Substitutions in an antibody Fv designed against a bacteriocin immunity protein

Target, a bacteriocin immunity protein: MSKTINEQVFEIIDEMYNDLAHKEIDQHIKDILLIAAKHLSTEDMPAQVVAAKTVNGITIWTMNGKNLLGNENAERIRKLMRIARSEGYKWNATGLGSLGVQF

Starting Fv, with VH and VL each numbered sequentially: VH: QVQLQESGPGLVKPSQTLSLTCSFSGFLSSDSSPNVGWIRQPSGKGLEWLAHITKDDVEIYNPSLKSRLTISKDTSKNQVSLKITSVTAADTAVYFCAHDGNRQRFFDYWGQGTLVTVSS VL: DIQMTQSTSSLSASVGDRVTITCRASQSKRKHANWYQQKPGKAVKLLIYYTDTLESGVPSRFSGSGSGTDYTLTISSLQQEDFATYFCQQEDILKFTFGQGTKLEIK

Structure prediction before any mutation:
């Protein structure tokens, strides 16, 4: 039984949280990961949308931080971007506007 | 100095709603809306995490209990509240509130606890 | 789901002993554990976070180690005030999980 897209995104979010939780980074990054995980747990938002909003939020808060989240988290961000785009044409083409910058 | 203190009813009858309040103080800065969790301990037993509310009011619940739990925060009163519906004898425990140091995944300050007994 | 197992529920020791309390996590992907001390009638006290970092004010006789699934709390020379119950803890992003506790009793 393969993992659902929801489970895949949750696993990536949880891995990032485990790595970053104790570090001195912008707390908004920790908040983004927590909010993303809650949406995945309640399934009130499509997993591809959660992935996109997570990447967008992290991008905003790291651009000010002069801070690298490390190579492993860079790979996780790339995975989230790929998941967001796996059905990204559908979301963009429908014009739902639900892909705001932040949660 | 961060301080937390629980208050509760002492005694609650089965099927009623248990209401608990955690009063907090000693946080500094404009971002001092704290992350607070609730943990309970039945007599002679271990610790069981119940719920958590973040500085931005994100609510997180123990999945085994989540249908019965409601956590809320009133920063104007420096209080976090927990409600547990439909209580039974299994809910008899000492209830603690505790601070989660900026989501660093540990509870750095705890209240002294308040005993709640569920009995007819 | 994370489960934390402290296989020893009670441990007897004498003042001056070196004591080791163990905790096993159900998942190896968590990279740390935290330790707490509880005495009857007192607030729970954080001792060690992130496996091996002592909380401010905790005596240096306490230390922590571990990785993967196996974590330990060590008291190098047990003092009278160290008789208590000790809990390990891990968390994922949405959940906090404690071990069952190990009660350290005077021999």
């Amino acid at each position: 039984m393969s993992k659902t897209i929801n489970e895949q995104v949750f696993e990536i979010i949880d891995e990032m949280y485990n790595d970053l939780a104790h570090k001195e980074i912008d707390q908004h990054i920790k908040d983004i990961l927590l909010i993303a995980a809650k949406h995945l747990s309640t399934e009130d938002m499509p997993a591809q949308v959660v992935a996109a909003k997570t990447v967008n939020g992290i991008t905003i808060w790291t651009m000010n931080g002069k801070n690298l989240l490390g190579n492993e988290n860079a790979e996780r961000i790339r995975k989230l971007m790929r998941i967001a785009r796996s059905e990204g044409y559908k979301w963009n083409a429908t014009g739902l506007g639900s892909l705001g910058v932040q949660f | 100095q961060v301080q937390l203190q629980e208050s509760g009813p002492g005694l609650v009858k089965p099927s009623q709603t248990l209401s608990l309040t955690c009063s907090f103080s000693g946080f500094l800065s404009s971002d001092s809306s704290p992350n607070v969790g609730w943990i309970r301990q039945p007599s002679g037993k271990g610790l069981e995490w119940l719920a958590h509310i973040t500085k931005d009011d994100v609510e997180i619940y123990n999945p085994s209990l989540k249908s019965r739990l409601t956590i809320s925060k009133d920063t104007s009163k420096n209080q976090v509240s927990l409600k547990i519906t439909s209580v039974t004898a299994a809910d008899t425990a000492v209830y603690f509130c505790a601070h989660d140091g900026n989501r660093q995944r540990f509870f750095d300050y705890w209240g002294q606890g308040t005993l709640v007994t569920v009995s007819s | 789901d994370i489960q934390m197992t402290q296989s020893t529920s009670s441990l007897s020791a004498s003042v001056g002993d070196r004591v080791t309390i163990t905790c096993r996590a159900s998942q190896s992907k968590r990279k740390h554990a935290n330790w707490y001390q509880q005495k009857p009638g007192k607030a729970v006290k954080l001792l060690i976070y992130y496996t091996d970092t002592l909380e401010s004010g905790v005596p240096s006789r306490f230390s922590g180690s571990g990785s993967g699934t196996d974590y330990t709390l060590t008291i190098s020379s047990l003092q009278q005030e160290d008789f208590a119950t000790y809990f390990c803890q891990q968390e994922d992003i949405l959940k906090f999980t404690f071990g069952q506790g190990t009660k350290l009793e005077i021999k």

All structures and effects on binding are computed rather than measured, and reflect how a prediction judges each interface.

VH Val58Ile is a better predicted binder than the starting design. Valine rests against target Leu34 and Ile35, and isoleucine keeps both contacts while also reaching Asp31. The extra carbon probably covers this largely hydrophobic helical surface more fully. This mutant becomes the parent, the design on which further substitutions are made and against which they are compared.

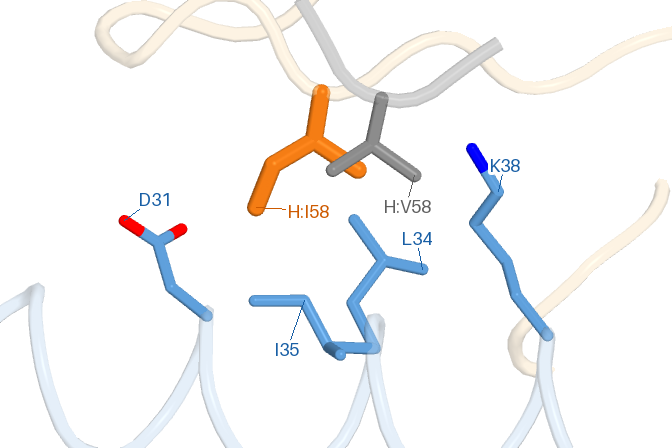
VH Val58Ile, with the old side chain in gray, the new one in orange, and target Asp31, Leu34, Ile35 and Lys38 in blue. Here and below, any dashes link polar atoms that lie close in one sampled model; the text goes by what most predictions agree on, which may be fewer bonds.

VL Arg30Asn + Asp92Asn + Leu94Gln gives a large predicted loss. VL residue 30 trades a salt bridge with target Asp14 for a hydrogen bond to Asn18, and polar VL Gln94 retains target Phe10 but loses Ala37. The backbone hydrogen bond from VH Glu59 to target Lys38 also disappears. These losses seem to outweigh both the removal of a negative charge near target Asp14 and a new salt bridge between VL Lys31 and target Asp19.

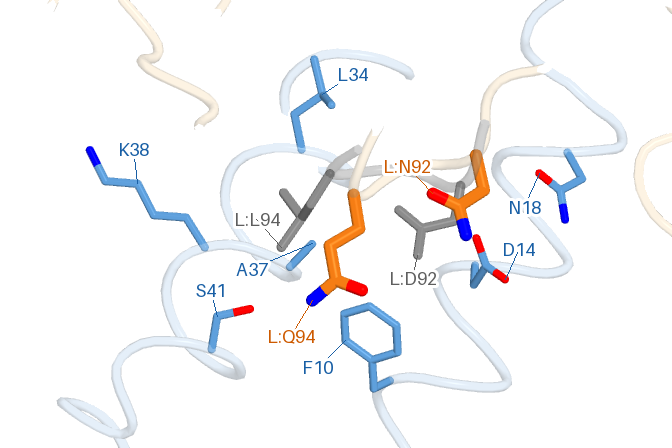
VL Leu94Gln and Asp92Asn with target Phe10, Asp14, Asn18 and Ala37.

VH Arg103Tyr + VL Tyr50Ser + VL Ile93Ala ranks far lower than the parent and cannot be placed reliably on the target. In the parent, VL Ile93 nestles among target Phe10, Asp14, Tyr17, Leu33, Leu34 and Ala37, VL Tyr50 lies against target His22, and VH Arg103 is peripheral. Shortening the two VL side chains plausibly removes important packing, although the individual effects are unresolved.

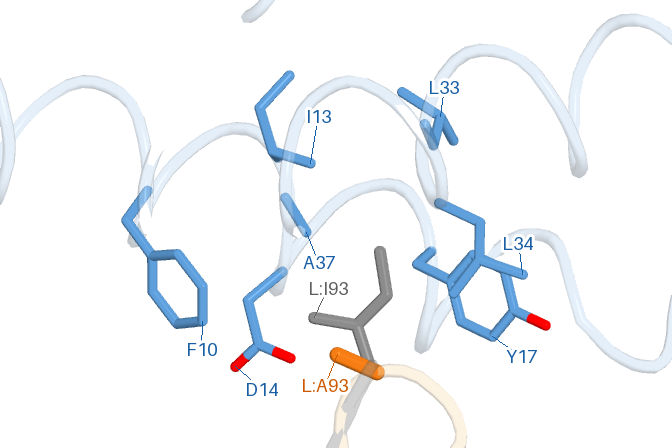
VL Ile93Ala, overlaid on the parent's pose, with target Phe10, Tyr17, Leu33 and Leu34.

VH Asp56Thr + VH Ile60Leu + VL Ile93Tyr is computed to be strongly unfavorable, with no dependable binding geometry. The parent's VH Asp56 sits near the like-charged target Asp31, and VH Ile60 touches target Leu34. Tyrosine may be too bulky for the space VL Ile93 occupies between the target helices, but the VH substitutions could also contribute.

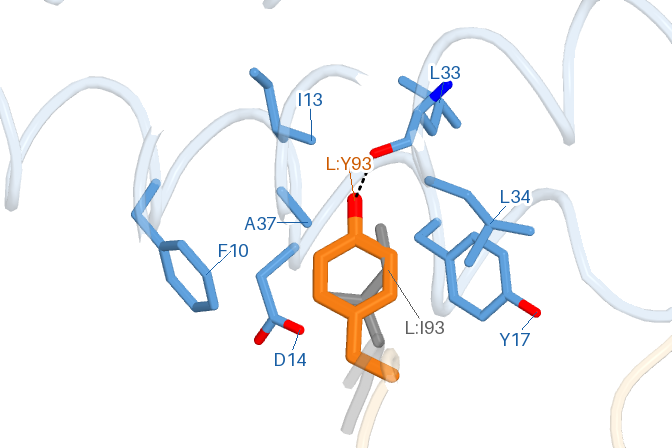
VL Ile93Tyr among target Phe10, Tyr17, Leu33, Leu34 and Ala37.

VL Leu94Thr is predicted to impair binding severely. Leucine spans target Phe10 and Ala37, whereas the shorter, more polar threonine reaches only Ala37. Hydrophobic contact with the phenylalanine ring therefore appears important.

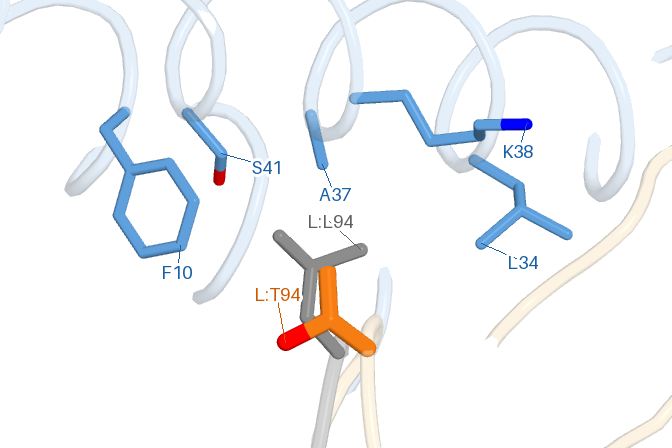
VL Leu94Thr beside target Phe10, Ala37 and Lys38.

VL Lys31Arg leaves predicted binding essentially unchanged. Lysine has no persistent partner, while arginine forms a salt bridge with target Asp14 and leans on Asn18. VL His32 also gains contact with target His22, but VL Arg30 now lies near the positively charged target Arg76, which may offset the additions. The substitution is not kept.

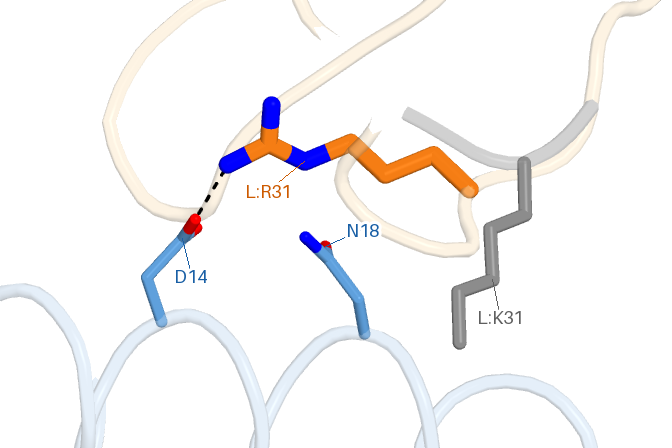
VL Lys31Arg with target Asp14 and Asn18.

VH Asp56Asn + VH Glu59Gly + VL Arg30Glu is a poorer predicted binder. VH Asn56 replaces a like-charge pairing with a hydrogen bond to target Asp31, and VH Gly59 preserves the backbone bond to target Lys38. The charge reversal at VL 30, however, breaks its salt bridge with target Asp14 and puts an acid near target Glu72. This is a plausible cause, even though VL Lys31 takes over the bridge.

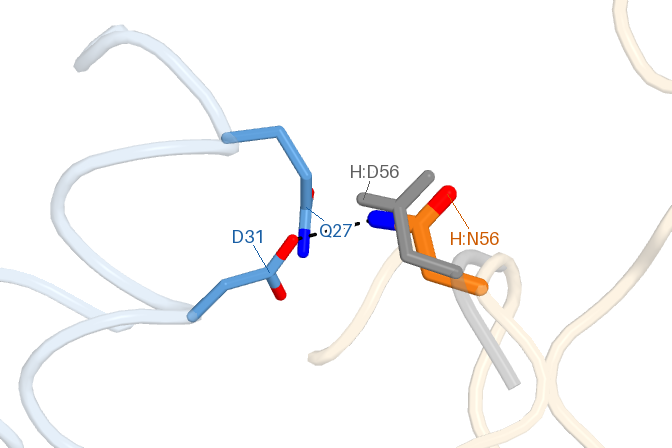
VH Asp56Asn with target Gln27 and Asp31.

VH Asn102Gln ranks about level with the parent and is not retained. Asparagine only grazes target Ala21 and Lys30, and glutamine makes no lasting contact, so there is apparently little to lose.

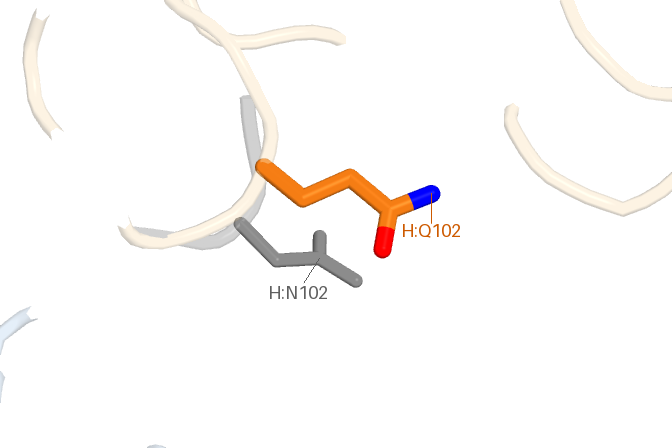
VH Asn102Gln, with no target residue near enough to be shown.

A large predicted loss follows from VL Leu94Gly, and the position of the Fv on the target becomes uncertain. Glycine has no side chain to cover target Phe10 and Ala37, and it may also loosen the CDR-L3 loop. As with threonine, the result suggests a need for hydrophobic bulk here.

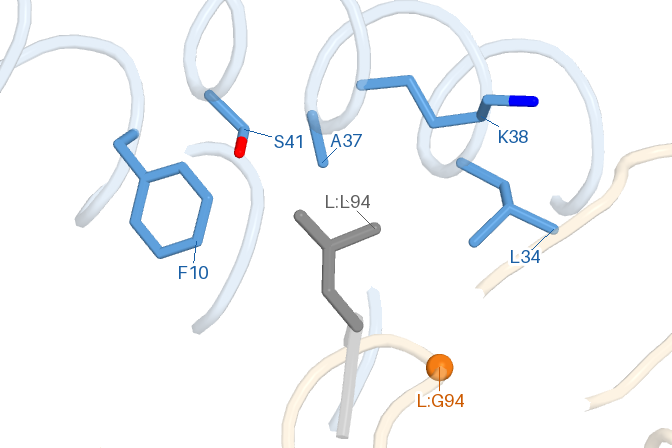
VL Leu94Gly, overlaid on the parent's pose, with target Phe10, Ala37 and Lys38.

VH Asp56Asn + Ile58Arg + Arg105Gln is a much poorer predicted binder. VH Arg58 forms a salt bridge with target Asp31 and still lies against Leu34 and Ile35, while VH Asn56 removes a like charge near that aspartate. VH Gln105 keeps the contact with target Ala21 and adds Tyr17. These contacts do not explain the loss.

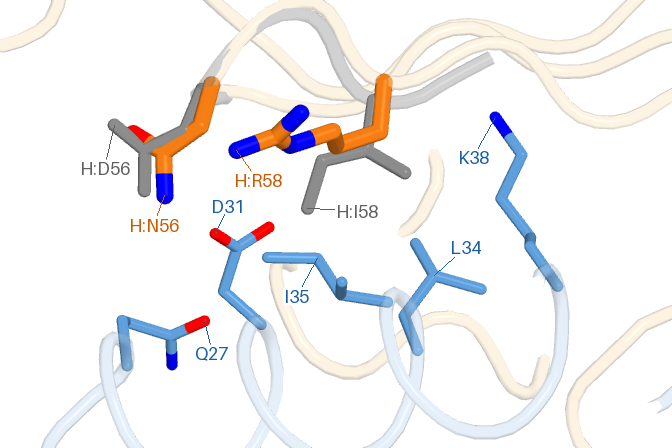
VH Ile58Arg and Asp56Asn with target Asp31, Leu34 and Ile35.

VH Arg103Lys + VL Arg30Pro + VL Leu94Glu is computed to be highly unfavorable, and no well-defined complex emerges. The VH exchange is conservative and peripheral. Proline at VL 30 cannot maintain the salt bridge to target Asp14, and glutamate at VL 94 would bring a charge against the nonpolar target Phe10 and Ala37, so either VL substitution could be responsible.

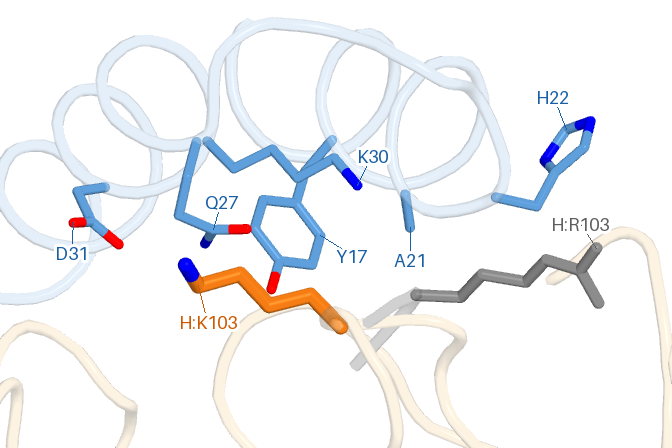
VH Arg103Lys, overlaid on the parent's pose, with target Ala21, His22 and Lys30.

VH Arg105Tyr + VL Asp92Asn + VL Leu94Ile is computed to be roughly neutral and is not carried forward. VH residue 105 shifts from target Ala21 to Tyr17. VL Asn92 sheds the negative charge near target Asp14 and touches Phe10, and VL Arg30 gains a hydrogen bond to target Asn18, but VL Lys29 comes near the like-charged target Lys3. VL Ile94 holds both target Phe10 and Ala37, suggesting that a hydrophobic residue of leucine's size is tolerated.

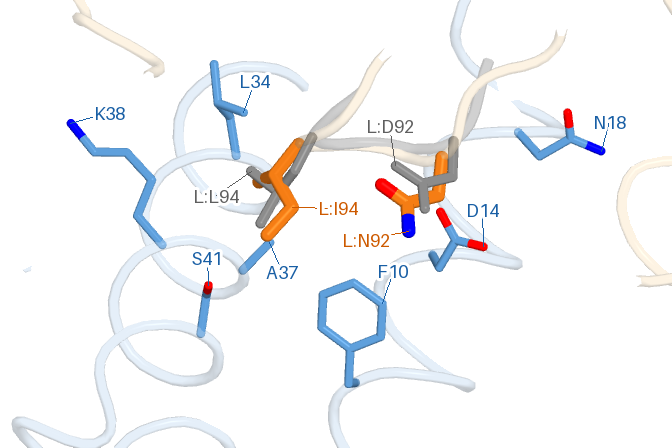
VL Leu94Ile and Asp92Asn with target Phe10, Asp14 and Ala37.

VL Ile93Glu is predicted to impair binding greatly, leaving no trustworthy bound arrangement. A carboxylate in place of isoleucine would sit among target Phe10, Leu33, Leu34 and Ala37 and next to Asp14. The cost of burying a charge, together with repulsion, probably accounts for the result.

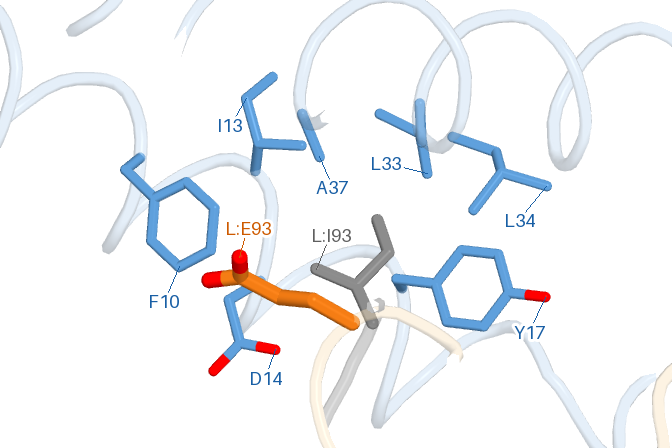
VL Ile93Glu, overlaid on the parent's pose, with target Phe10, Asp14, Tyr17 and Leu34.

VH Asn102Gln + VH Arg103Gly + VL Asp92Thr yields a predicted gain and becomes the new parent. All three positions contact the target only lightly: VH Gln102 skims target Lys30, VH Gly103 brushes target Tyr17, Ala21 and Lys30, and VL Thr92 stays near target Asp14 without repelling it. VH Ile60 loses its contact with target Leu34. Since VH Asn102Gln alone has little effect, the gain may come from removing the long arginine or the aspartate. Neither is tested alone, and the mutants carrying VL Asp92Asn show that removing this acid does not guarantee improvement.

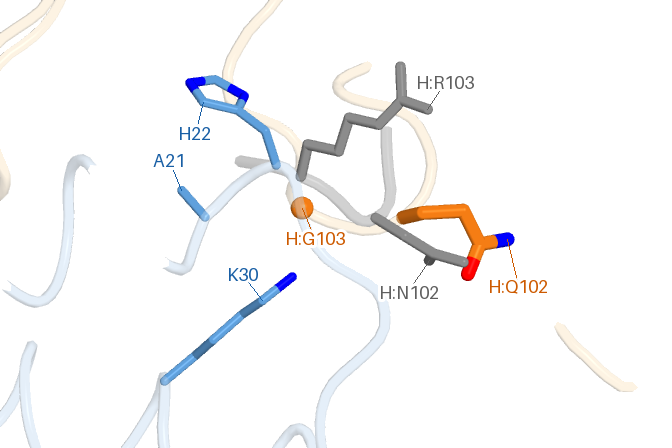
VH Arg103Gly and Asn102Gln with target Ala21, His22 and Lys30.

VH Ser29Gln makes no appreciable difference to predicted binding and is not adopted. Neither side chain at this CDR-H1 position engages the target consistently.

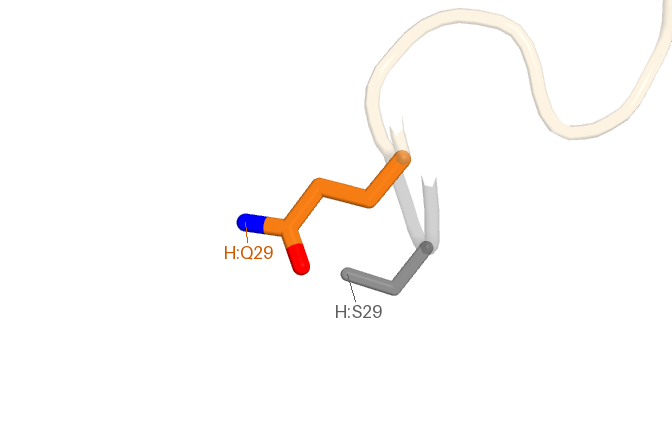
VH Ser29Gln, with no target residue close enough to be drawn.

The best design combines VH Val58Ile + VH Asn102Gln + VH Arg103Gly + VL Asp92Thr. It is a far better predicted binder than the starting Fv, and its interface is modelled with moderate confidence.

Its sequence is: VH: QVQLQESGPGLVKPSQTLSLTCSFSGFLSSDSSPNVGWIRQPSGKGLEWLAHITKDDIEIYNPSLKSRLTISKDTSKNQVSLKITSVTAADTAVYFCAHDGQGQRFFDYWGQGTLVTVSS VL: DIQMTQSTSSLSASVGDRVTITCRASQSKRKHANWYQQKPGKAVKLLIYYTDTLESGVPSRFSGSGSGTDYTLTISSLQQEDFATYFCQQETILKFTFGQGTKLEIK

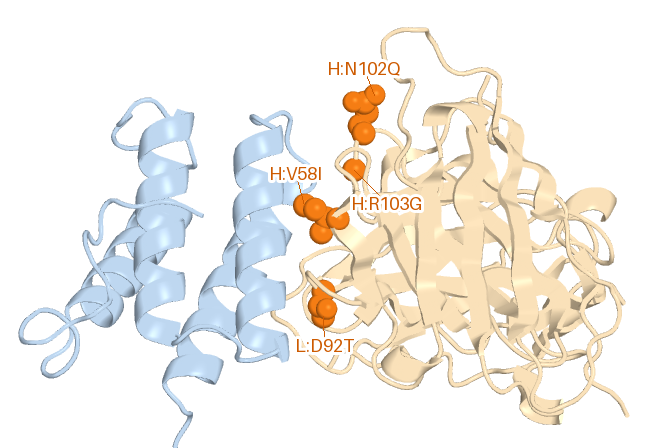
The final complex, with the target in pale blue, the Fv in pale orange and the side chains that differ from the start as orange spheres.

The predictions favor a hydrophobic core set against two target helices. VL Ile93 fills the space bounded by target Phe10, Tyr17, Leu33, Leu34 and Ala37, and VL 94 needs leucine, or perhaps isoleucine, to cover target Phe10 and Ala37. At VH 58, isoleucine is preferred to valine over target Leu34 and Ile35. Around this core, basic side chains complement the target's acids: in the final model, VL Lys29, Arg30 and Lys31 pair with target Glu11, Asp14 and Glu72, respectively. VL Tyr50 rests on target His22, and the VH Glu59 backbone bonds to target Lys38. Glycine at VH 103 and threonine at VL 92 are favored as part of a combination. The predictions argue against glutamate at VL 93 and against glycine or threonine at VL 94. Less directly, the combined mutants disfavor much smaller or larger residues at VL 93, polar or acidic residues at VL 94, and loss of VL Arg30.